# Mutating a Minibinder Against a Deinococcus CENP-V/GFA Protein

The surface covered by the binder was a patch of strands and loops on a CENP-V/GFA domain-containing protein from Deinococcus. It mixed aromatic rings and prolines, which offer nonpolar contact, with hydroxyl groups, histidines and arginines, which offer polar partners.

Target sequence: MNTPMIHWQGERMADWKPGLIRQEDGGTGHHYVCPCGCNRVYFAPHAVVSGSVETGDLTLTPSLFHNAPGCCGWHGWLRDGVFESVETAWHTRTW

Starting binder, 84 residues: SEKEIEKIAKKMQSDLASFLKKNLKKMKRKKYTLDSALQLFFVVFVEKNKLDDEIADKAKMLFLKRLPKEDFKKIEEALNSKDN

The two are predicted to dock like this:
Amino acid sequence: MNTPMIHWQGERMADWKPGLIRQEDGGTGHHYVCPCGCNRVYFAPHAVVSGSVETGDLTLTPSLFHNAPGCCGWHGWLRDGVFESVETAWHTRTW
Amino acid sequence: SEKEIEKIAKKMQSDLASFLKKNLKKMKRKKYTLDSALQLFFVVFVEKNKLDDEIADKAKMLFLKRLPKEDFKKIEEALNSKDN
């Protein structure tokens, strides 16, 4: 449903948890751990609407989407520091 | 409206090839995955077309649902190609 963002400060794979997020060096986007619990890391080249990782209130645009082959199918938004899951039949796809 | 979402999803289909042509080299250099390449496509498309977020999200879902499995594979192969 909703997963609060967590400032990713060097956590290694054994300590990864849903919602960890960090800005990429050079400001080209963000790496984050999928909010669904699959423990995969994704990269969002998304535009910042407001907030930041440091202040914990980041808003990105457009929506986030993990529907490539081998992905978990999570779909949602990052708004005001919260990963908001969206459930619709339209983007649920099995390979 | 459903008609508008359909129109936008069709435009996404028609724009994908030119997007890949323009951006493939950069995405390969930066080691983009298929997922991040598609995310970049949507970011660029939404900004270029000045789309409302909620409408764009629904059109994106429809576009991805309709993209053939072979096209996903072609994009992934292009991203992993050594011939640049």
């Amino acid at each position: 449903m909703n997963t609060p963002m967590i400032h990713w400060q060097g956590e290694r794979m054994a300590d990864w948890k849903p919602g960890l997020i960090r800005q990429e060096d050079g400001g080209t986007g963000h790496h984050y751990v999928c909010p669904c619990g699959c423990n995969r890391v994704y990269f969002a080249p998304h535009a910042v609407v407001s907030g930041s990782v440091e202040t914990g209130d980041l808003t990105l645009t457009p929506s986030l989407f993990h529907n490539a082959p081998g992905c978990c199918g999570w779909h949602g938004w990052l708004r005001d520091g919260v990963f908001e899951s969206v459930e619709t039949a339209w983007h649920t796809r099995t390979w | 409206s459903e008609k508008e979402i359909e129109k936008i999803a069709k435009k996404m289909q028609s724009d994908l090839a030119s997007f890949l042509k323009k951006n493939l080299k950069k995405m390969k250099r930066k080691k983009y995955t298929l997922d991040s390449a598609l995310q970049l496509f949507f970011v660029v498309f939404v900004e270029k077309n000045k789309l409302d977020d909620e409408i764009a999200d629904k059109a994106k879902m429809l576009f991805l649902k309709r993209l053939p499995k072979e096209d996903f594979k072609k994009i992934e192969e292009a991203l992993n190609s050594k011939d640049n």

The helical minibinder met this patch mainly through its second and third helices. All structures and binding effects described here were predicted by computation, and none was measured. Each mutant was made from, and compared with, the best design so far, called the reference. Mutations always refer to the binder.

## 1. Met12Phe/Lys65Glu

Met12, in the first helix, had no lasting contact with the target, while Lys65, in the third, rested against target Trp90. The mutant was predicted to bind better and became the reference.

Phe12 also stayed off the target, and Glu65 only grazed target Arg93. Elsewhere, binder Leu38 gained contact with target Phe65, and binder Phe42 with target Pro62 and Ser63, although binder Lys60 and Met61 each gave up an interaction. Removing a positive charge near an arginine may have helped, as may a shift in helix packing, but neither mutation was tested alone.

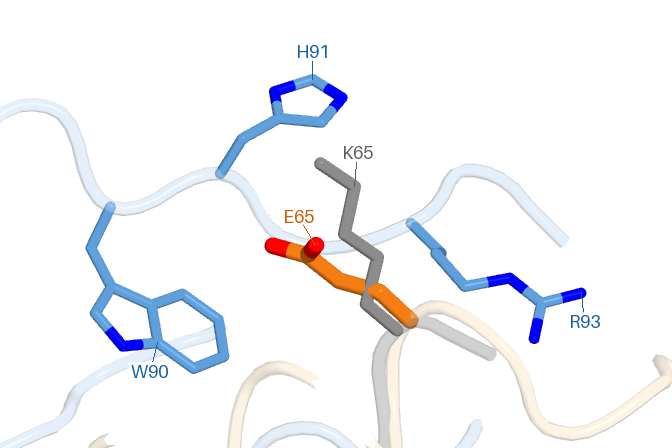
Lys65Glu beside target Trp90, His91 and Arg93, with the old side chain in gray, the new one in orange and target residues in blue. In every panel, a dashed line is a polar contact in that particular model; the text goes by what most predictions agree on, which may be fewer bonds.

## 2. Val43Ile/Glu65Asp

Val43, in the second helix, sat against target Pro45, His46 and Pro62, and Glu65 lay at the fringe of target Arg93. Predicted binding was worse, so the reference stood.

Ile43 kept the same partners and Asp65 made a backbone hydrogen bond to Arg93, but binder Val46 lost touch with target Pro62. The bulkier isoleucine may have nudged the helix away.

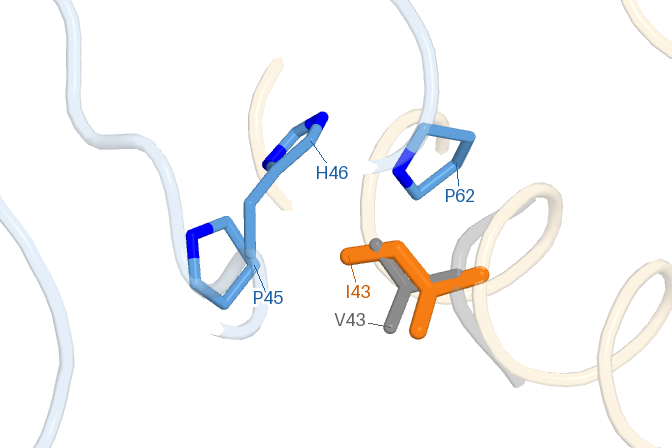
Val43Ile with target Pro45, His46 and Pro62.

## 3. Leu38Ser/Asp57Asn

Leu38 leaned on target Phe65. Asp57, in the third helix, hydrogen-bonded to target Ser63 and His75 and touched Trp77. This pair was predicted to bind far worse.

The mutant could not be placed reliably on the target. Serine offers an aromatic ring little nonpolar surface, and asparagine trades a charged hydrogen-bond acceptor for a neutral amide, so either could have been responsible.

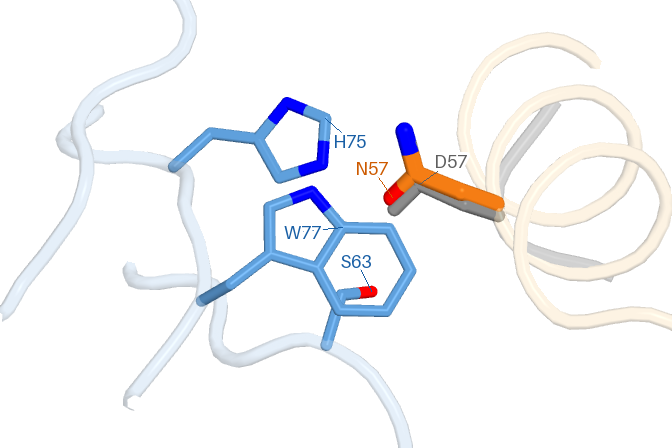
Asp57Asn, laid onto the earlier design's pose, with target Ser63, His75 and Trp77.

## 4. Asp57Tyr/Pro68Ser

Asp57 held its hydrogen bonds to target Ser63 and His75, while Pro68, in a binder loop, brushed target Arg93. The prediction was for much worse binding.

Tyr57 lay against target His75, Trp77 and Val86 without those hydrogen bonds, and Ser68 found no stable partner. Binder Gln39 lost its bond to the backbone of target Phe65, though it and binder Asp35 found new bonds to the target backbone. A large ring was probably a poor substitute for a compact polar group, but losing the rigid proline may also have mattered.

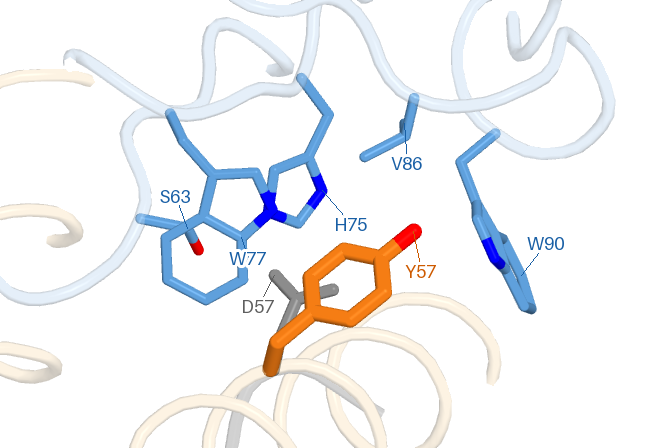
Asp57Tyr among target Ser63, His75, Trp77, Val86 and Trp90.

## 5. Phe42Tyr/Arg66Met

Binder Phe42, in the second helix, covered target Pro62, Ser63 and Phe65, whereas Arg66 had no regular target partner. The mutant was predicted to bind far worse, and its position on the target was uncertain.

Tyrosine adds a hydroxyl that needs both room and a hydrogen-bond partner, which this site may have lacked. An indirect effect of Met66 could not be excluded.

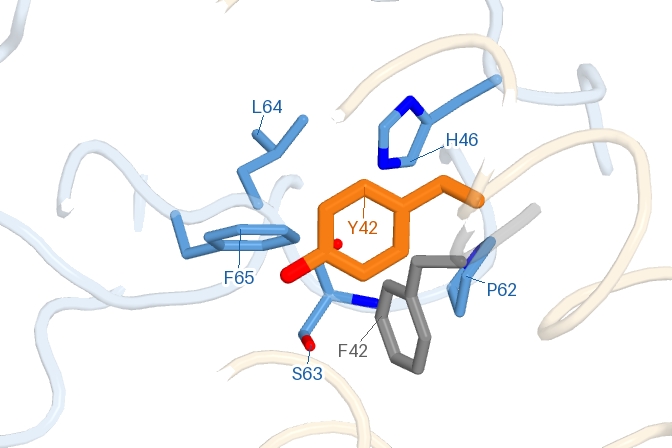
Phe42Tyr, superimposed on the earlier design's pose, near target Pro62, Ser63 and Phe65.

## 6. Leu38Lys/Phe42Leu

Leu38 and Phe42, one helical turn apart, both touched target Phe65, and Phe42 also reached Pro62 and Ser63. Replacing them made predicted binding far worse.

No dependable model of the complex emerged. Lysine brought a charge to a nonpolar contact and leucine removed a broad ring, which together plausibly undid the packing around Phe65.

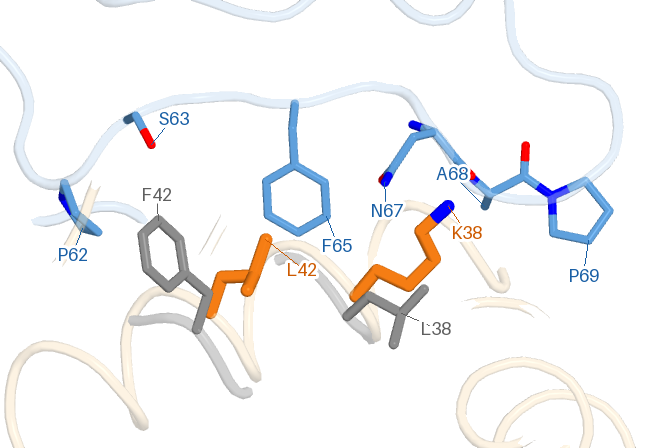
Leu38Lys/Phe42Leu on the earlier design's pose, with target Pro62, Ser63, Phe65 and Ala68.

## 7. Gln39Ile/Leu64Arg

Gln39 contacted target Pro45, His46 and Phe65 and hydrogen-bonded to the Phe65 backbone. Binder Leu64 also touched Phe65, and its own backbone bonded to target Arg93. The mutant was expected to bind much worse.

Its placement was unresolved. An isoleucine side chain cannot hydrogen-bond, and Arg64 would have brought a positive charge near Arg93, so both were plausible liabilities.

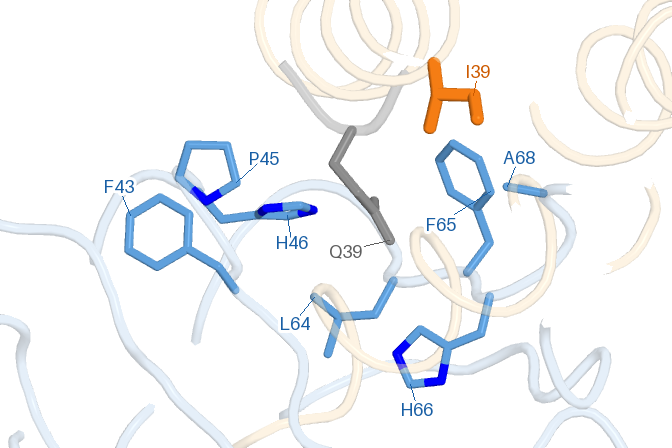
Gln39Ile, overlaid on the earlier design's pose, with target Pro45, His46 and Phe65.

## 8. Phe42Gln/Asp53Arg

Phe42 lay over target Pro62, Ser63 and Phe65, while Asp53, in the third helix, hydrogen-bonded to target Thr61 and touched Trp77. Here the computed binding was far worse.

The binder adopted a different pose, with Gln42 skimming target Arg40 and Arg53 close to that like charge. Losing the ring and reversing the charge probably left the original site a poor match.

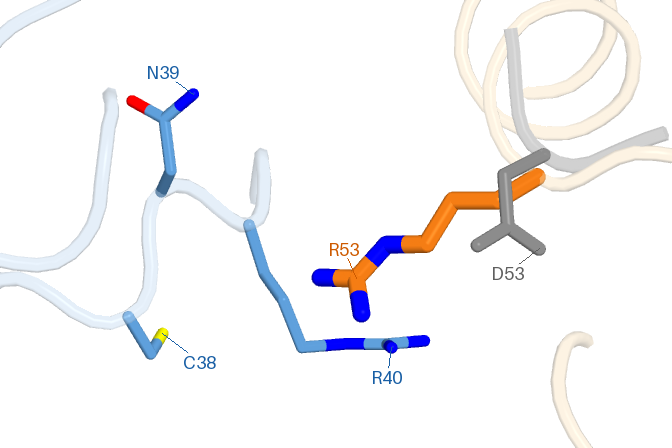
Asp53Arg, with the old binder laid onto the new pose, near target Cys38, Asn39 and Arg40.

## 9. Leu38Val/Gln39Ser

These neighbours both met target Phe65, Leu38 through nonpolar contact and Gln39 partly through a hydrogen bond to its backbone. The mutant was predicted to bind far worse.

No trustworthy pose was obtained. Valine remains nonpolar and serine polar, but both are shorter than the residues they replaced, suggesting that reach mattered as well as chemistry.

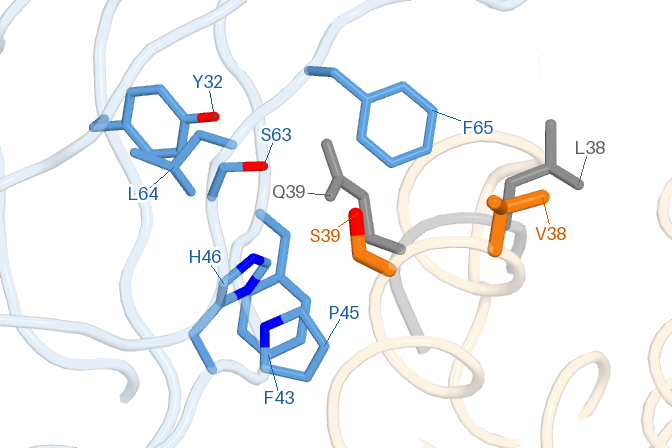
Leu38Val/Gln39Ser with target Phe43, Pro45, His46 and Phe65.

## 10. Asp35Asn/Ser36Ala

Early in the second helix, Asp35 touched target Tyr42 and Ser36 touched target Phe43. The pair was predicted to bind better, and both mutations were carried forward.

Asn35 kept Tyr42, added contacts with target His66, Ala68 and Cys71, and hydrogen-bonded to the target backbone at Phe65, Asn67 and Ala68. Ala36 stayed against Phe43. Binder Leu38 also reached Ala68, and binder Gln39 exchanged its Pro45 contact for a bond to the Phe43 backbone.

An amide can both donate and accept hydrogen bonds, which suits a loop with exposed backbone. That made Asn35 the likelier contributor, although alanine also favors helices and the effects were not separated.

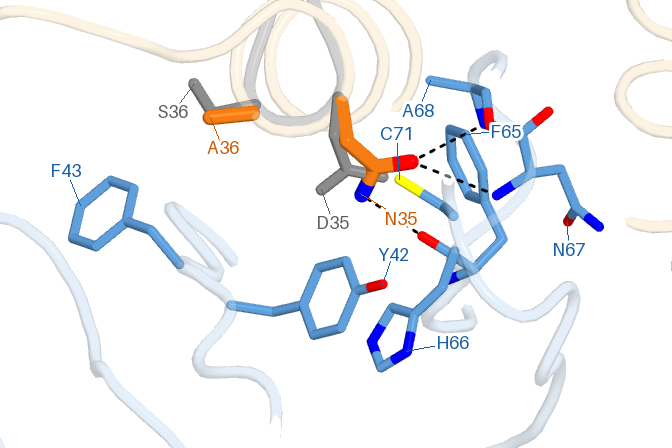
Asp35Asn/Ser36Ala with target Tyr42, Phe43, Phe65, Asn67 and Ala68.

## 11. Leu40Phe/Asp53Glu

Leu40 rested on target Pro45, and Asp53 engaged target Thr61 and Trp77. Predicted binding improved, making this mutant the reference.

Glu53 preserved both interactions and added a salt bridge to target Arg79, presumably thanks to its longer side chain. Phe40 stayed on Pro45, while binder Leu34 lost contact with target Pro69. Aromatic rings often stack well on proline, so either mutation could have contributed.

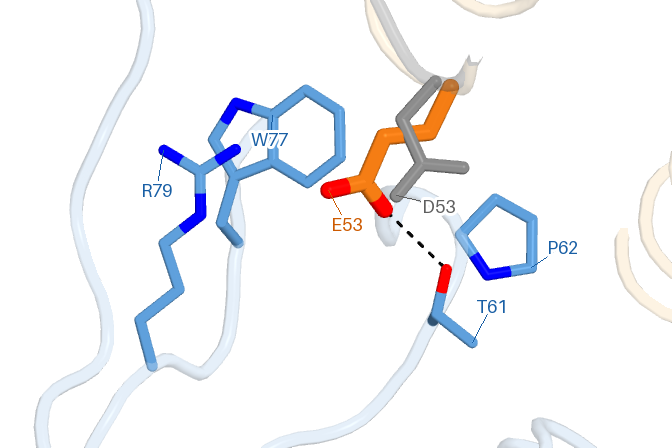
Asp53Glu with target Thr61, Pro62, Trp77 and Arg79.

## 12. Tyr32Leu/Asp57Asn

Binder Tyr32, in the loop before the second helix, touched target Phe43, and Asp57 still bonded to target Ser63 and His75. The result was far worse predicted binding.

The pose changed, bringing Leu32 to target Asn67 and Ala68, and Asn57 to target Trp16. As in mutant 3, asparagine at 57 accompanied a large loss. This suggested that the charge mattered, though a second mutation was present each time.

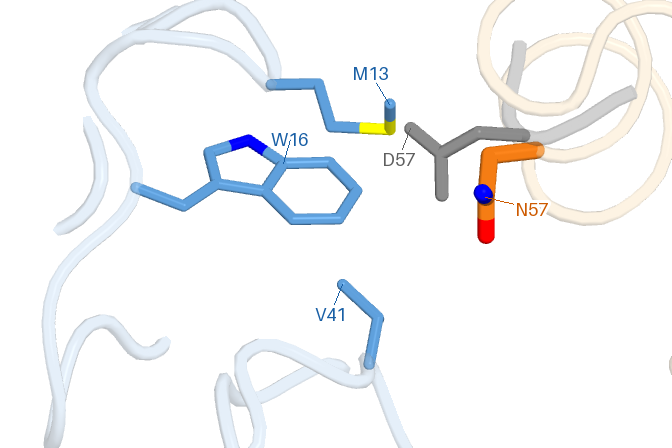
Asp57Asn, with the old binder superimposed on the new pose, near target Met13, Trp16 and Val41.

## 13. Asp57Leu/Leu64Gln

Asp57 sat among target Ser63, His75 and Trp77, while binder Leu64 touched target Phe65 and Trp90. This mutant was predicted to bind much worse and could not be positioned with confidence.

The pair put a nonpolar side chain where hydrogen bonds had been and a polar one against aromatic rings, probably mismatching both sites.

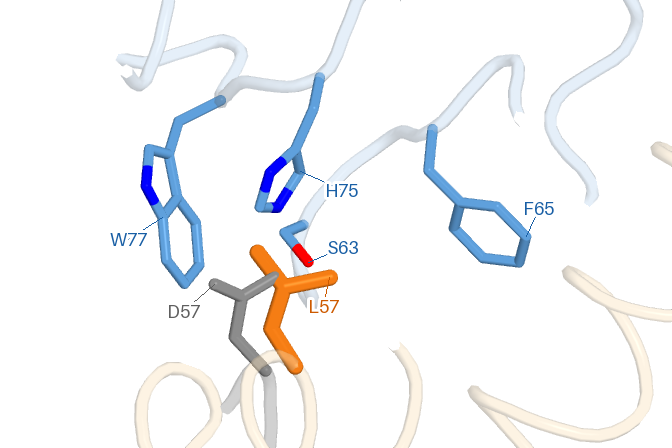
Asp57Leu, laid onto the earlier design's pose, with target Ser63, Phe65, His75 and Trp77.

## 14. Ala36Trp/Glu53Gly

Ala36 faced target Phe43, and Glu53 engaged target Thr61, Trp77 and Arg79. Binding was predicted to be far worse, with no reliable arrangement of the complex.

Tryptophan may have been too large for a site that had accommodated serine and alanine. Glycine, meanwhile, removed the acidic side chain and tends to destabilize helices.

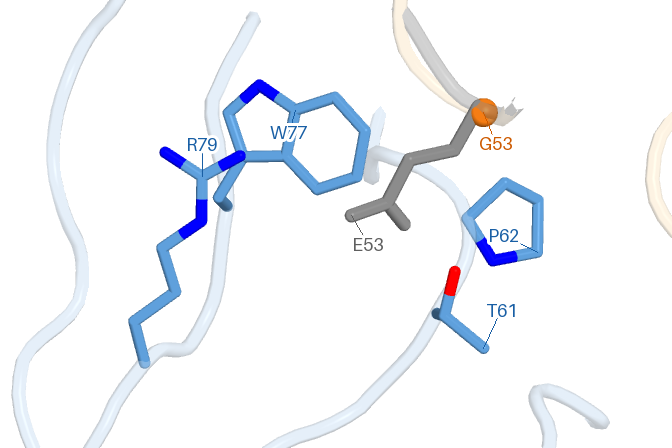
Glu53Gly with target Thr61, Pro62, Trp77 and Arg79.

## 15. Gln39Ile/Phe40Leu

Gln39 now bonded to the target backbone at Phe43 and Phe65, and Phe40 lay on target Pro45. The mutant was expected to bind far worse, and its pose remained unsettled.

Leucine at 40 had been tolerated in earlier references, so suspicion fell mainly on Ile39, which could not supply glutamine's hydrogen bonds.

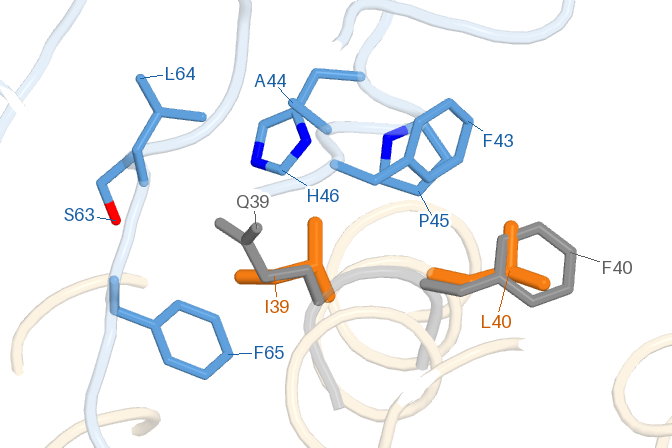
Gln39Ile/Phe40Leu on the earlier design's pose, with target Phe43, Pro45, His46 and Phe65.

## 16. Phe40Ile/Glu54Met

Phe40 contacted target Pro45, while Glu54 touched target Trp77 and formed a salt bridge with Arg79. Predicted binding was far worse.

Ile40 still met Pro45 and Met54 still met Trp77, but the salt bridge from position 54 was gone. Binder Val46 and Asp57 lost close packing with target Pro62 and Ser63, respectively, although binder Leu34 regained target Pro69. The missing charge was a likely cause, and branched isoleucine may also have altered the fit.

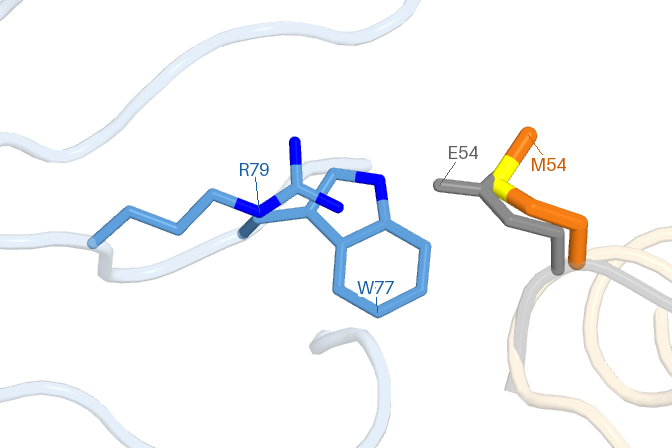
Glu54Met beside target Trp77 and Arg79.

## What the target wanted from a binder

The best design was mutant 11, which carried Met12Phe/Asp35Asn/Ser36Ala/Leu40Phe/Asp53Glu/Lys65Glu. It was predicted to bind far better than the starting design, with a confidently modelled interface.

Final sequence: SEKEIEKIAKKFQSDLASFLKKNLKKMKRKKYTLNAALQFFFVVFVEKNKLDEEIADKAKMLFLERLPKEDFKKIEEALNSKDN

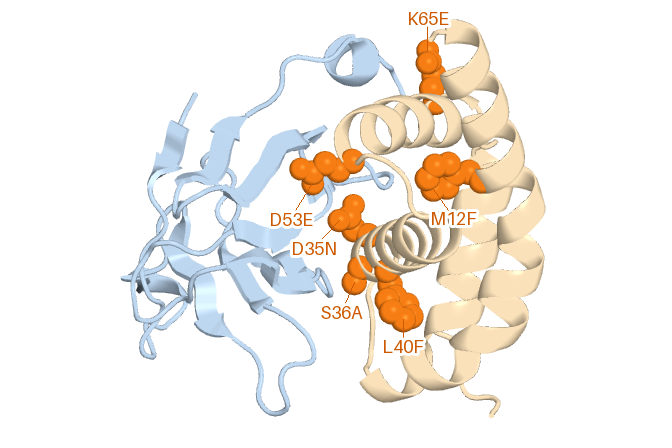
The final complex, with the target in pale blue, the binder in pale orange and side chains that differ from the start as orange spheres.

Because mutations came in pairs, preferences at single positions remained inferences. On the binder's second helix, the predictions favored the amides Asn35 and Gln39 for bonding to target backbone, with a small residue at 36. Around them they favored nonpolar side chains of the right shape: Leu38 and Phe42 against target Phe65, Phe40 on target Pro45, and Val43 near target Pro62.

On the third helix, they favored acids: Glu53 and Glu54 for target Arg79, and Asp57 for target Ser63 and His75. Binder Leu64 supplied nonpolar contact with target Phe65 and Trp90.

The predictions argued against removing or reversing those negative charges, replacing Gln39, adding bulk at 36, or putting polar groups at 38, 42 or 64. Even conservative substitutions appeared in poorer mutants, so length and shape seemed to count alongside chemical class.